The target is the response regulatory domain of MoxX, a protein that controls methanol utilization in Paracoccus denitrificans. The site is a strand and the helices and loops around it, and the binder is a 125-residue nanobody. All structures and binding effects here are computed, not measured.

Target sequence: QILIVDDHPVVAEGWGRIIRTKTACEIASAPSASEGWRAWRQARPDLMVVDLSIGRNKIAGIRLIERLRRVDPDLPILVFTMHRSPVLARRALMFGANGIINKDSPPAEICAAFTEVA

Starting nanobody: EVQLVESGGRLVRTGGSLRLSCAASGYTFRFNAMGWFRQAPGKEREVVAAITPSGGSTWYADSVKGRFTISRDNAKNTVYLQMNSLKPEDTAVYYCARSLYVTVSEPTEEWFGYWGQGTQVTVSS

Folding the sequences together gives this model.
């Protein structure tokens, strides 16, 4: 099971559909960091996919990652982001993300990344 | 802390072969794309090859396609660069690097946040 945390529900639904077409993964989504935390506690997904753009200041995504890593050191966490920012990418990795996927990557590479990490 | 340690660089003759190794520690190796870069004296560092976390996809610079092969062994936390048909133009310090990203399409130096110290490869005529 994959949980996508993104405050753009149409985008999350679109990627969920593409991934389900290419894999047997169950996809769930949460529209905020707080909803993502609650959904993680409830379902304990195999992979967390966190958009750093949730909220107004890009801090909420990184704080969610840090919080998740403090509780589960082995949880696979990928950042899924629209903008290339090496500073934000390095920060996400420092706080516990395992890798970064840019949303403008070719769809086949995005799907492969989800299946390779999960 | 993340550590990447390259080894295997040495002097070889034109047409020879060499395998470089990069031992990684301080992070969970299987989640990151890895790359090899090189820097010849007086030149900018350039990407040579990259490989996805599982090894399922690779990327190569045009100058090394067909001659170099990147591979990885996730059980040993090691990435390799097999270099065949070496030319004097391949003379450089070779660096192992950990990508910030999991994908390898058209990699650039800014994608890589962690670097080894480098190993010297010299190809003599």
């Amino acid at each position: 099971q994959i949980l996508i945390v993104d405050d753009h529900p149409v985008v999350a639904e679109g990627w969920g559909r593409i991934i389900r077409t290419k894999t047997a993964c169950e996809i769930a989504s949460a529209p905020s960091a707080s909803e993502g935390w609650r959904a993680w506690r409830q379902a304990r997904p195999d992979l967390m996919v966190v958009d750093l753009s949730i909220g107004r200041n890009k801090i909420a995504g990184i704080r969610l990652i840090e919080r998740l890593r403090r509780v589960d050191p082995d949880l696979p966490i990928l950042v899924f982001t629209m903008h290339r920012s090496p500073v934000l990418a390095r920060r996400a990795l420092m706080f516990g993300a395992n890798g970064i996927i840019n949303k403008d990557s070719p769809p086949a590479e995005i799907c492969a990344a989800f299946t390779e990490v999960a | 802390e993340v550590q990447l340690v390259e080894s295997g660089g040495r002097l070889v003759r034109t047409g020879g072969s060499l395998r470089l190794s990069c031992a990684a520690s301080g992070y969970t190796f299987r989640f990151n794309a890895m790359g090899w870069f090189r820097q010849a004296p007086g030149k900018e560092r350039e990407v040579v090859a990259a490989i996805t976390p599982s090894g399922g996809s690779t990327w190569y610079a045009d100058s090394v396609k067909g001659r170099f092969t990147i591979s990885r062994d996730n059980a040993k936390n090691t990435v390799y660069l097999q270099m065949n048909s070496l030319k004097p133009e391949d003379t450089a310090v070779y660096y192992c690097a950990r990508s910030l990203y999991v994908t390898v399409s058209e990699p650039t130096e800014e994608w890589f946040g962690y670097w080894g110290q480098g190993t010297q490869v010299t190809v003599s005529s």

Numbering is sequential along each chain, not an antibody scheme. At the start, the binder's CDR3 pairs its backbone with target I100, CDR1 lies against target P76, N98 and V117, and CDR2 meets target E116. Every mutation is in the binder, and each round is built on and compared with the current lead, the best design so far.

## Round 1: P53V

P53 in CDR2 only grazes target E116. With valine there, the nanobody is predicted to bind worse. No reliable pose emerges, so contacts cannot explain the loss, though proline's rigid ring may help shape the loop.

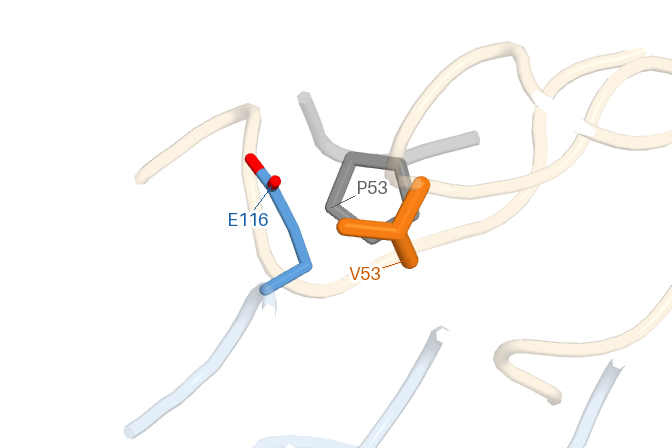
P53V beside target E116, with the old side chain in gray, the new one in orange and the target in blue. The close-ups each come from a single predicted structure, whose polar contacts are dashed; the text follows the consensus of the predictions, so the two can differ.

## Round 2: L100F

L100 in CDR3 rests against P86, A89, R90 and L93 on a target helix, and its backbone hydrogen-bonds to that of target I100. The predicted effect of phenylalanine is positive, and this design becomes the current lead. F100 keeps the same partners, while binder Y101 gains contact with target R84. The larger, flat ring probably covers this mostly nonpolar helix face more fully.

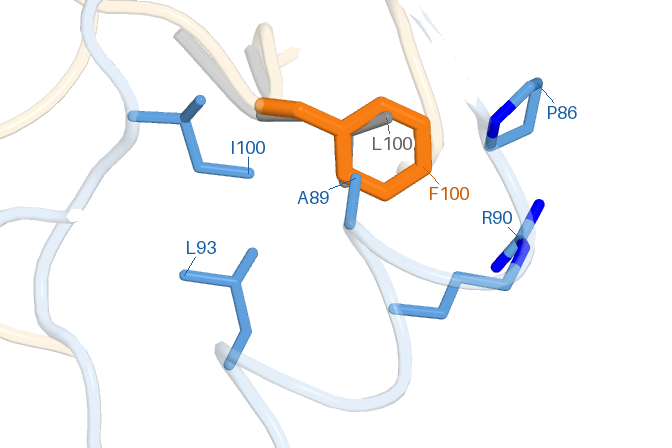
L100F among target P86, A89, R90, L93 and I100.

## Round 3: S54Y+T103N

S54 in CDR2 hydrogen-bonds to target E116 through both backbone and side chain, and T103 in CDR3 leans on target E109. The double mutant is predicted to bind far worse. It cannot be placed on the target with confidence. A bulky tyrosine may disrupt the close bonding to E116, but either mutation could be responsible.

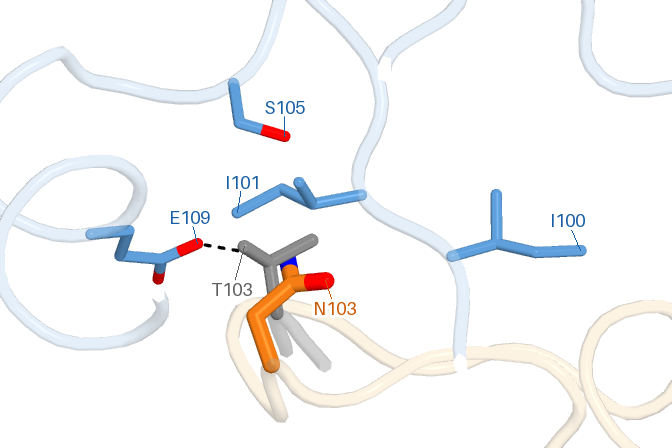
T103N with target I100, I101, S105 and E109.

## Round 4: V102I

V102 in CDR3 pairs its backbone with target I100 and sits against target G99, I101 and A113. Isoleucine leaves predicted binding about the same, so valine stays. The new residue keeps these contacts except the one with G99, and its extra methyl group seems to fit without adding anything useful.

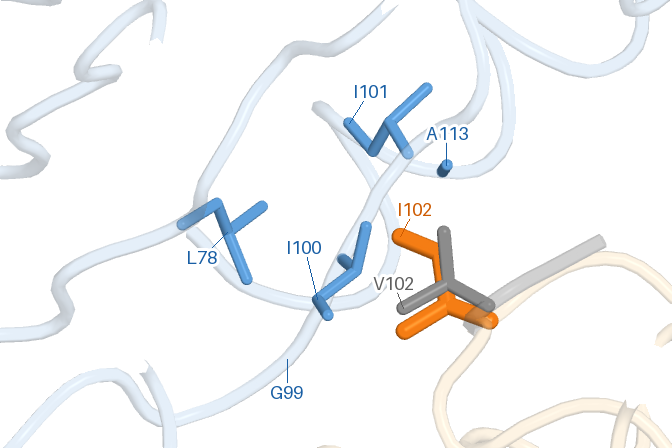
V102I with target L78, G99, I100, I101 and A113.

## Round 5: F100Y

Binder F100 covers target P86, A89, R90 and L93, and tyrosine adds a hydroxyl to its ring. The predicted effect is neutral, and phenylalanine is retained. Y100 gains a hydrogen bond to R90 but loses contact with L93, while binder G113 loses its backbone bond to R90. The gain and losses may simply cancel.

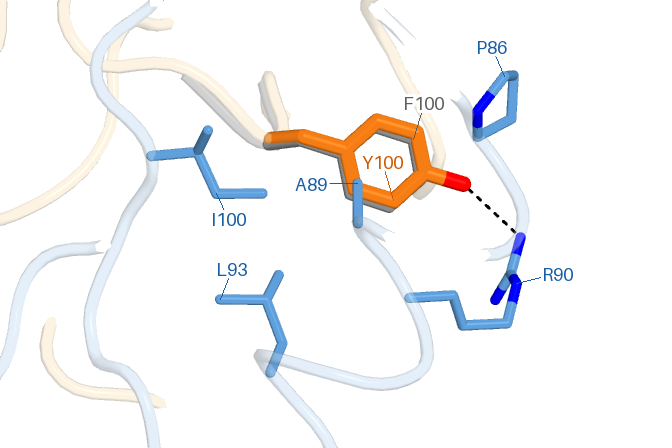
F100Y against target P86, A89, R90, L93 and I100.

## Round 6: T28P

T28 in CDR1 has no consistent contact with the target. The proline variant is predicted to bind better and takes over as the current lead. P28 merely brushes target N98, which hardly explains the gain. Because proline restricts the backbone, it may hold CDR1 in a shape that suits the site.

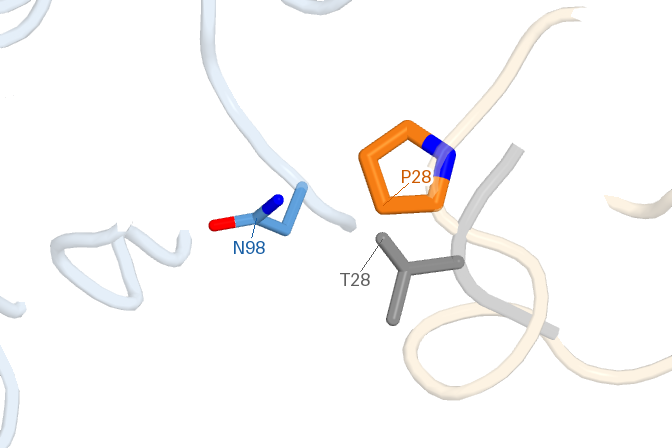
T28P near target N98.

## Round 7: Y101D

Y101 in CDR3 lies against target R84 and I100. Aspartate has a strongly negative predicted effect. D101 trades that packing for a hydrogen bond to target N102, and contacts shift along the loop: binder E110 and W111 meet target P86, while binder F100 loses it and binder G113 loses its bond to target R90. A short, charged side chain probably cannot replace the ring's broad surface, even with an arginine nearby.

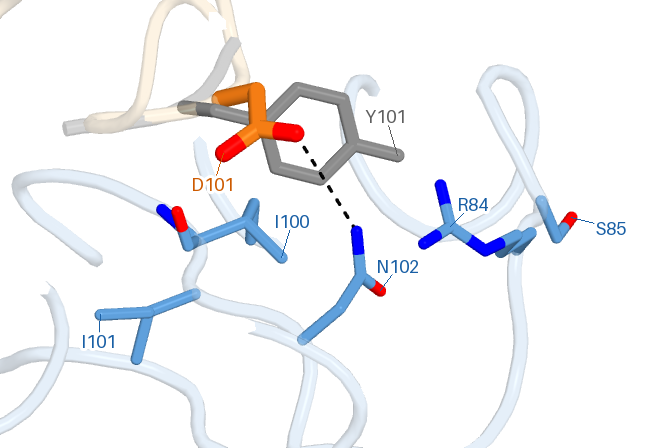
Y101D with target R84, S85, I100, I101 and N102.

## Round 8: T52S

T52 in CDR2 makes only glancing contact with target E116. Predicted binding is essentially unchanged with serine, and the current lead stands. S52 touches E116 just as lightly, suggesting that threonine's methyl group matters little here.

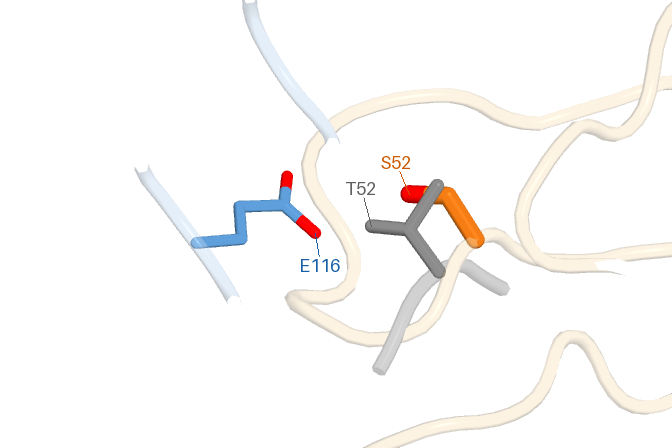
T52S beside target E116.

## Round 9: F100L

This mutation restores the starting leucine where binder F100 meets target P86, A89, R90 and L93. The result is predicted to bind worse. Leucine reaches the same residues, but binder Y101 loses target R84, mirroring round 2. The ring may therefore both cover the helix and help position its neighbor.

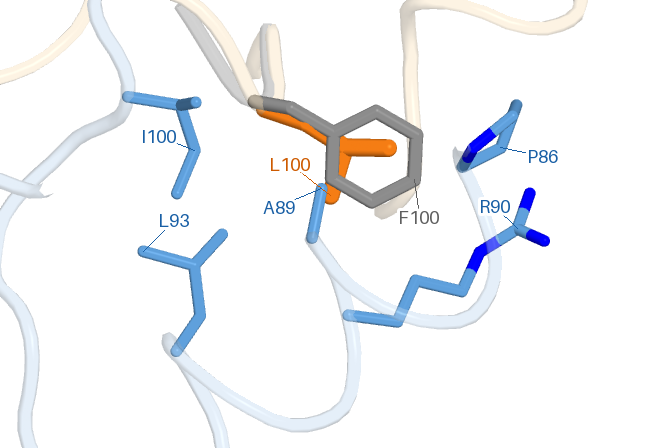
F100L among target P86, A89, R90, L93 and I100.

## Round 10: T52S+T103W

Binder T52 skims target E116, and binder T103 rests on target E109. Together the mutations have a positive predicted effect, and both enter the current lead. S52 now hydrogen-bonds to E116 and packs against it, whereas W103 scarcely reaches E109. Binder P53 and V102 gain packing with target E116 and V117 respectively, while binder S54 and Y101 lose theirs with E116 and R84.

Since T52S alone is neutral in round 8, the gain appears to need the tryptophan, by itself or together with the serine. It may act indirectly, by changing how the loops sit.

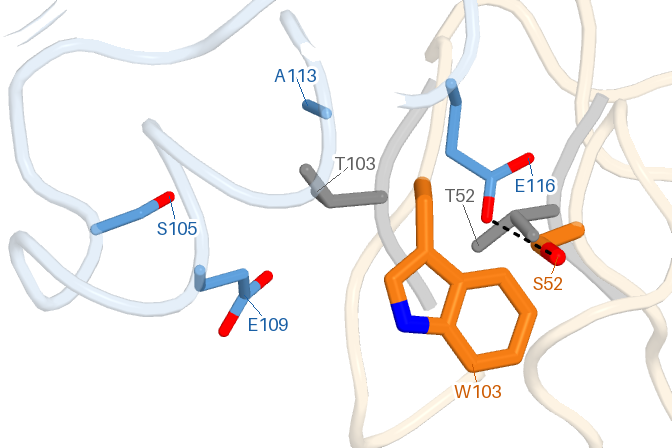
T52S+T103W with target S105, E109, A113 and E116.

## Round 11: Y101W

In the current lead, binder Y101 packs against target I100. Enlarging it to tryptophan is predicted to make binding far worse. W101 touches target R84, I100, I101 and N102, so lost contact does not explain the result. The larger ring may strain the neighboring backbone pairing, and touching more residues need not mean fitting better.

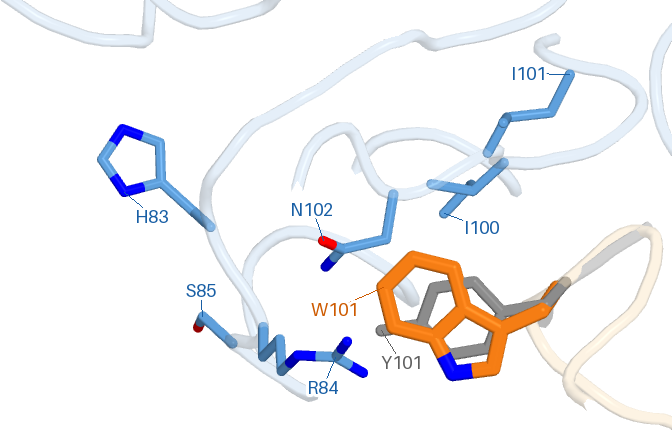
Y101W with target H83, R84, S85, I100, I101 and N102.

## Round 12: F31I+F100Y

F31 in CDR1 nestles against target P76, N98 and V117, while binder F100 covers the target helix from P86 to L93. The predicted effect is strongly negative. The pair yields no dependable pose. F100Y is neutral on an earlier lead, so suspicion falls on the loss of the F31 ring, although F31I is not tested alone.

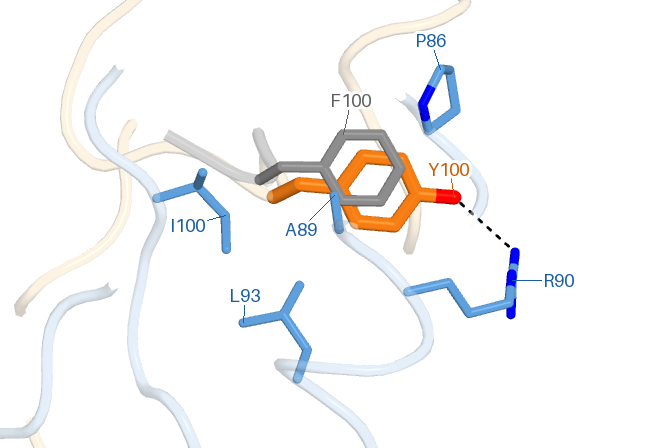
F100Y with target P86, A89, R90, L93 and I100.

## Round 13: W103E

Binder W103 has only a light contact with target E109. With glutamate in its place, the design is predicted to bind worse. Yet E103 forms a salt bridge with target R84, hydrogen-bonds to target S105 and the N102 backbone, and packs against target I101. These contacts do not account for the loss. The cost of partly burying a charge near the acidic E109 may outweigh them, and binder S52 also loses its packing with target E116.

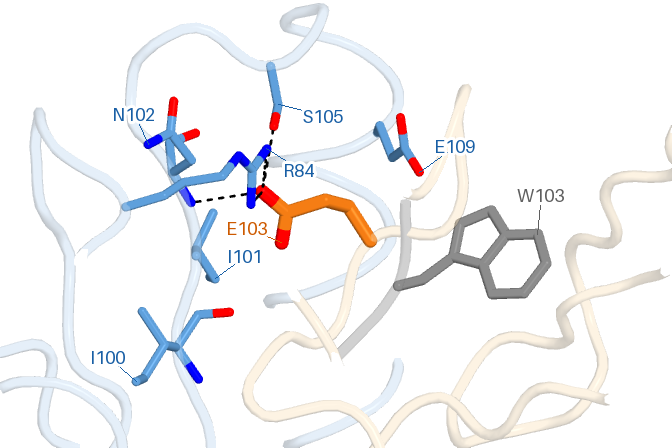
W103E with target R84, I100, I101, N102, S105 and E109.

## Round 14: S54F+G113Q

Binder S54 hydrogen-bonds to target E116, and the backbone of G113 in CDR3 bonds to target R90. Predicted binding is far worse for this pair. F54 lies against target A112, A113 and E116 without serine's hydrogen bonds, and binder S52 and P53 lose their hold on E116. Binder Q113 gives up the R90 bond and just grazes target L93. New hydrogen bonds from binder S57 and Y101 apparently do not compensate, and the blame cannot be divided between the mutations.

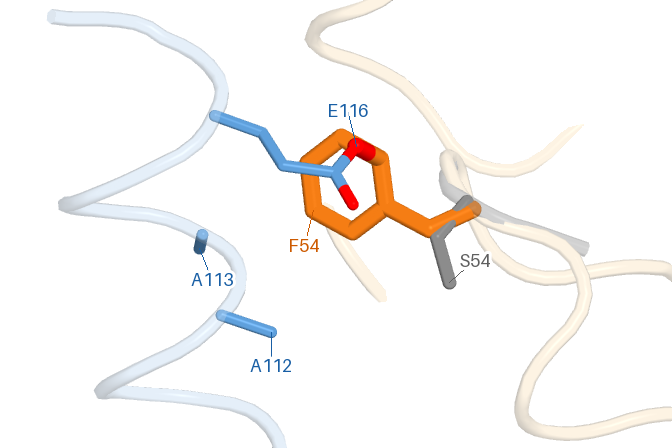
S54F with target A112, A113 and E116, with the old binder laid onto the new pose.

## Round 15: Y101I+W111Y

In CDR3, Y101 contacts target I100 and W111 lightly touches target R84. Changing both has a large negative predicted effect. The pose is too uncertain to read contacts from. The loss fits the preference for tyrosine seen in rounds 7 and 11, but W111Y may contribute.

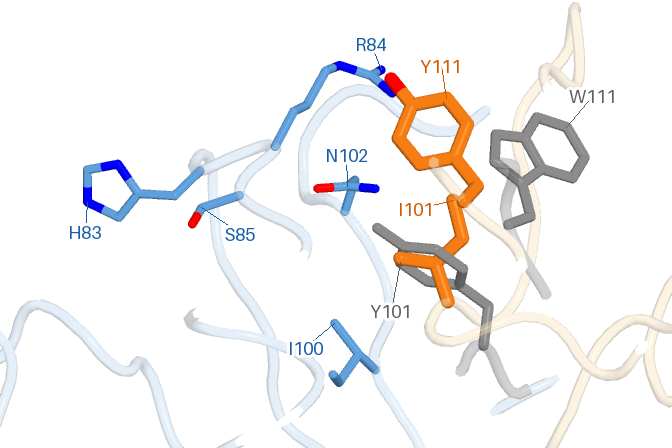
Y101I+W111Y with target H83, R84, S85, I100 and N102.

## Round 16: P53I+S54N

In CDR2, P53 sits against target E116 and S54 hydrogen-bonds to it. The pair is predicted to bind about as well as the current lead and is not carried forward. I53 spreads over target A112, A113 and E116, while N54 makes only faint contacts. Binder S52 switches its hydrogen bond from E116 to target E109, which the binder S57 backbone also engages. In CDR1, F31 gains target L78 and R30 loses its bond to target V117. The new arrangement seems to repay roughly what it gives up.

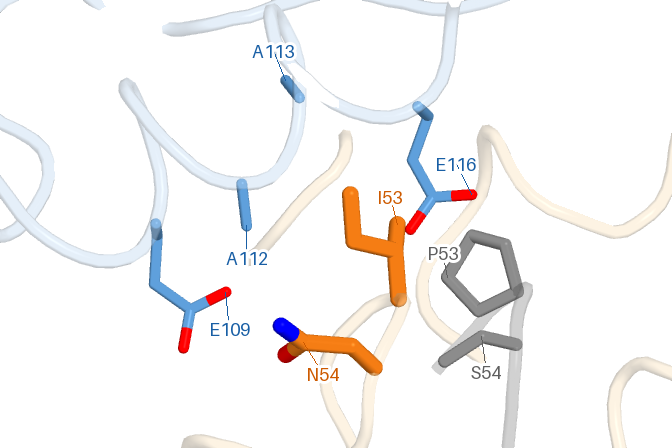
P53I+S54N with target E109, A112, A113 and E116.

## The final design

The best design is the one from round 10, T28P+T52S+L100F+T103W. It is predicted to bind far better than the starting nanobody, and its interface is modelled with confidence.

Final sequence: EVQLVESGGRLVRTGGSLRLSCAASGYPFRFNAMGWFRQAPGKEREVVAAISPSGGSTWYADSVKGRFTISRDNAKNTVYLQMNSLKPEDTAVYYCARSFYVWVSEPTEEWFGYWGQGTQVTVSS

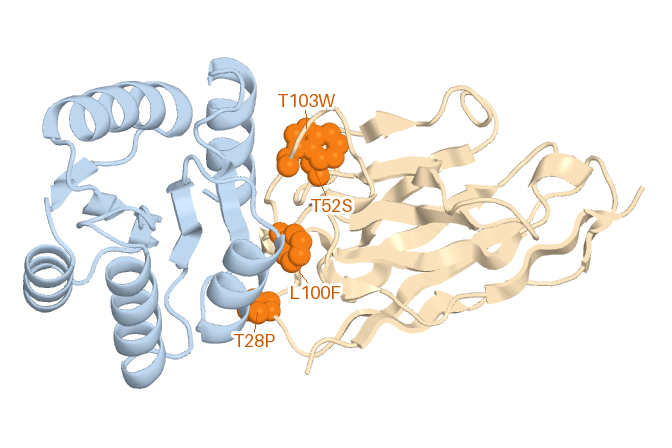
The whole final complex, with the target in pale blue, the binder in pale orange and the side chains that differ from the start as orange spheres.

## What this target wants from a binder

The predictions favor a CDR3 that pairs its backbone with target I100 through binder positions 100 and 102. Position 100 does best with an aromatic ring against the target helix from P86 to L93, where phenylalanine and tyrosine are about equal and leucine is poorer. Position 102 accepts valine or isoleucine against target I101 and A113. Position 101 favors tyrosine, with both aspartate and tryptophan predicted to bind far worse.

In CDR2, the favored arrangement has small hydroxyl side chains at 52 and 54 bonding to target E116 with a proline between them, although P53I+S54N is a comparable alternative. In CDR1, the predictions favor proline at 28 and probably the F31 ring against target P76, N98 and V117. Binder P28 and W103, the latter tested only alongside S52, appear to help with little direct contact, perhaps through loop shape.

The predictions argue against acidic side chains at binder positions 101 and 103, even when they form new polar contacts. They also caution against aromatic bulk at 54 and replacing binder G113, though that evidence comes only from paired mutations.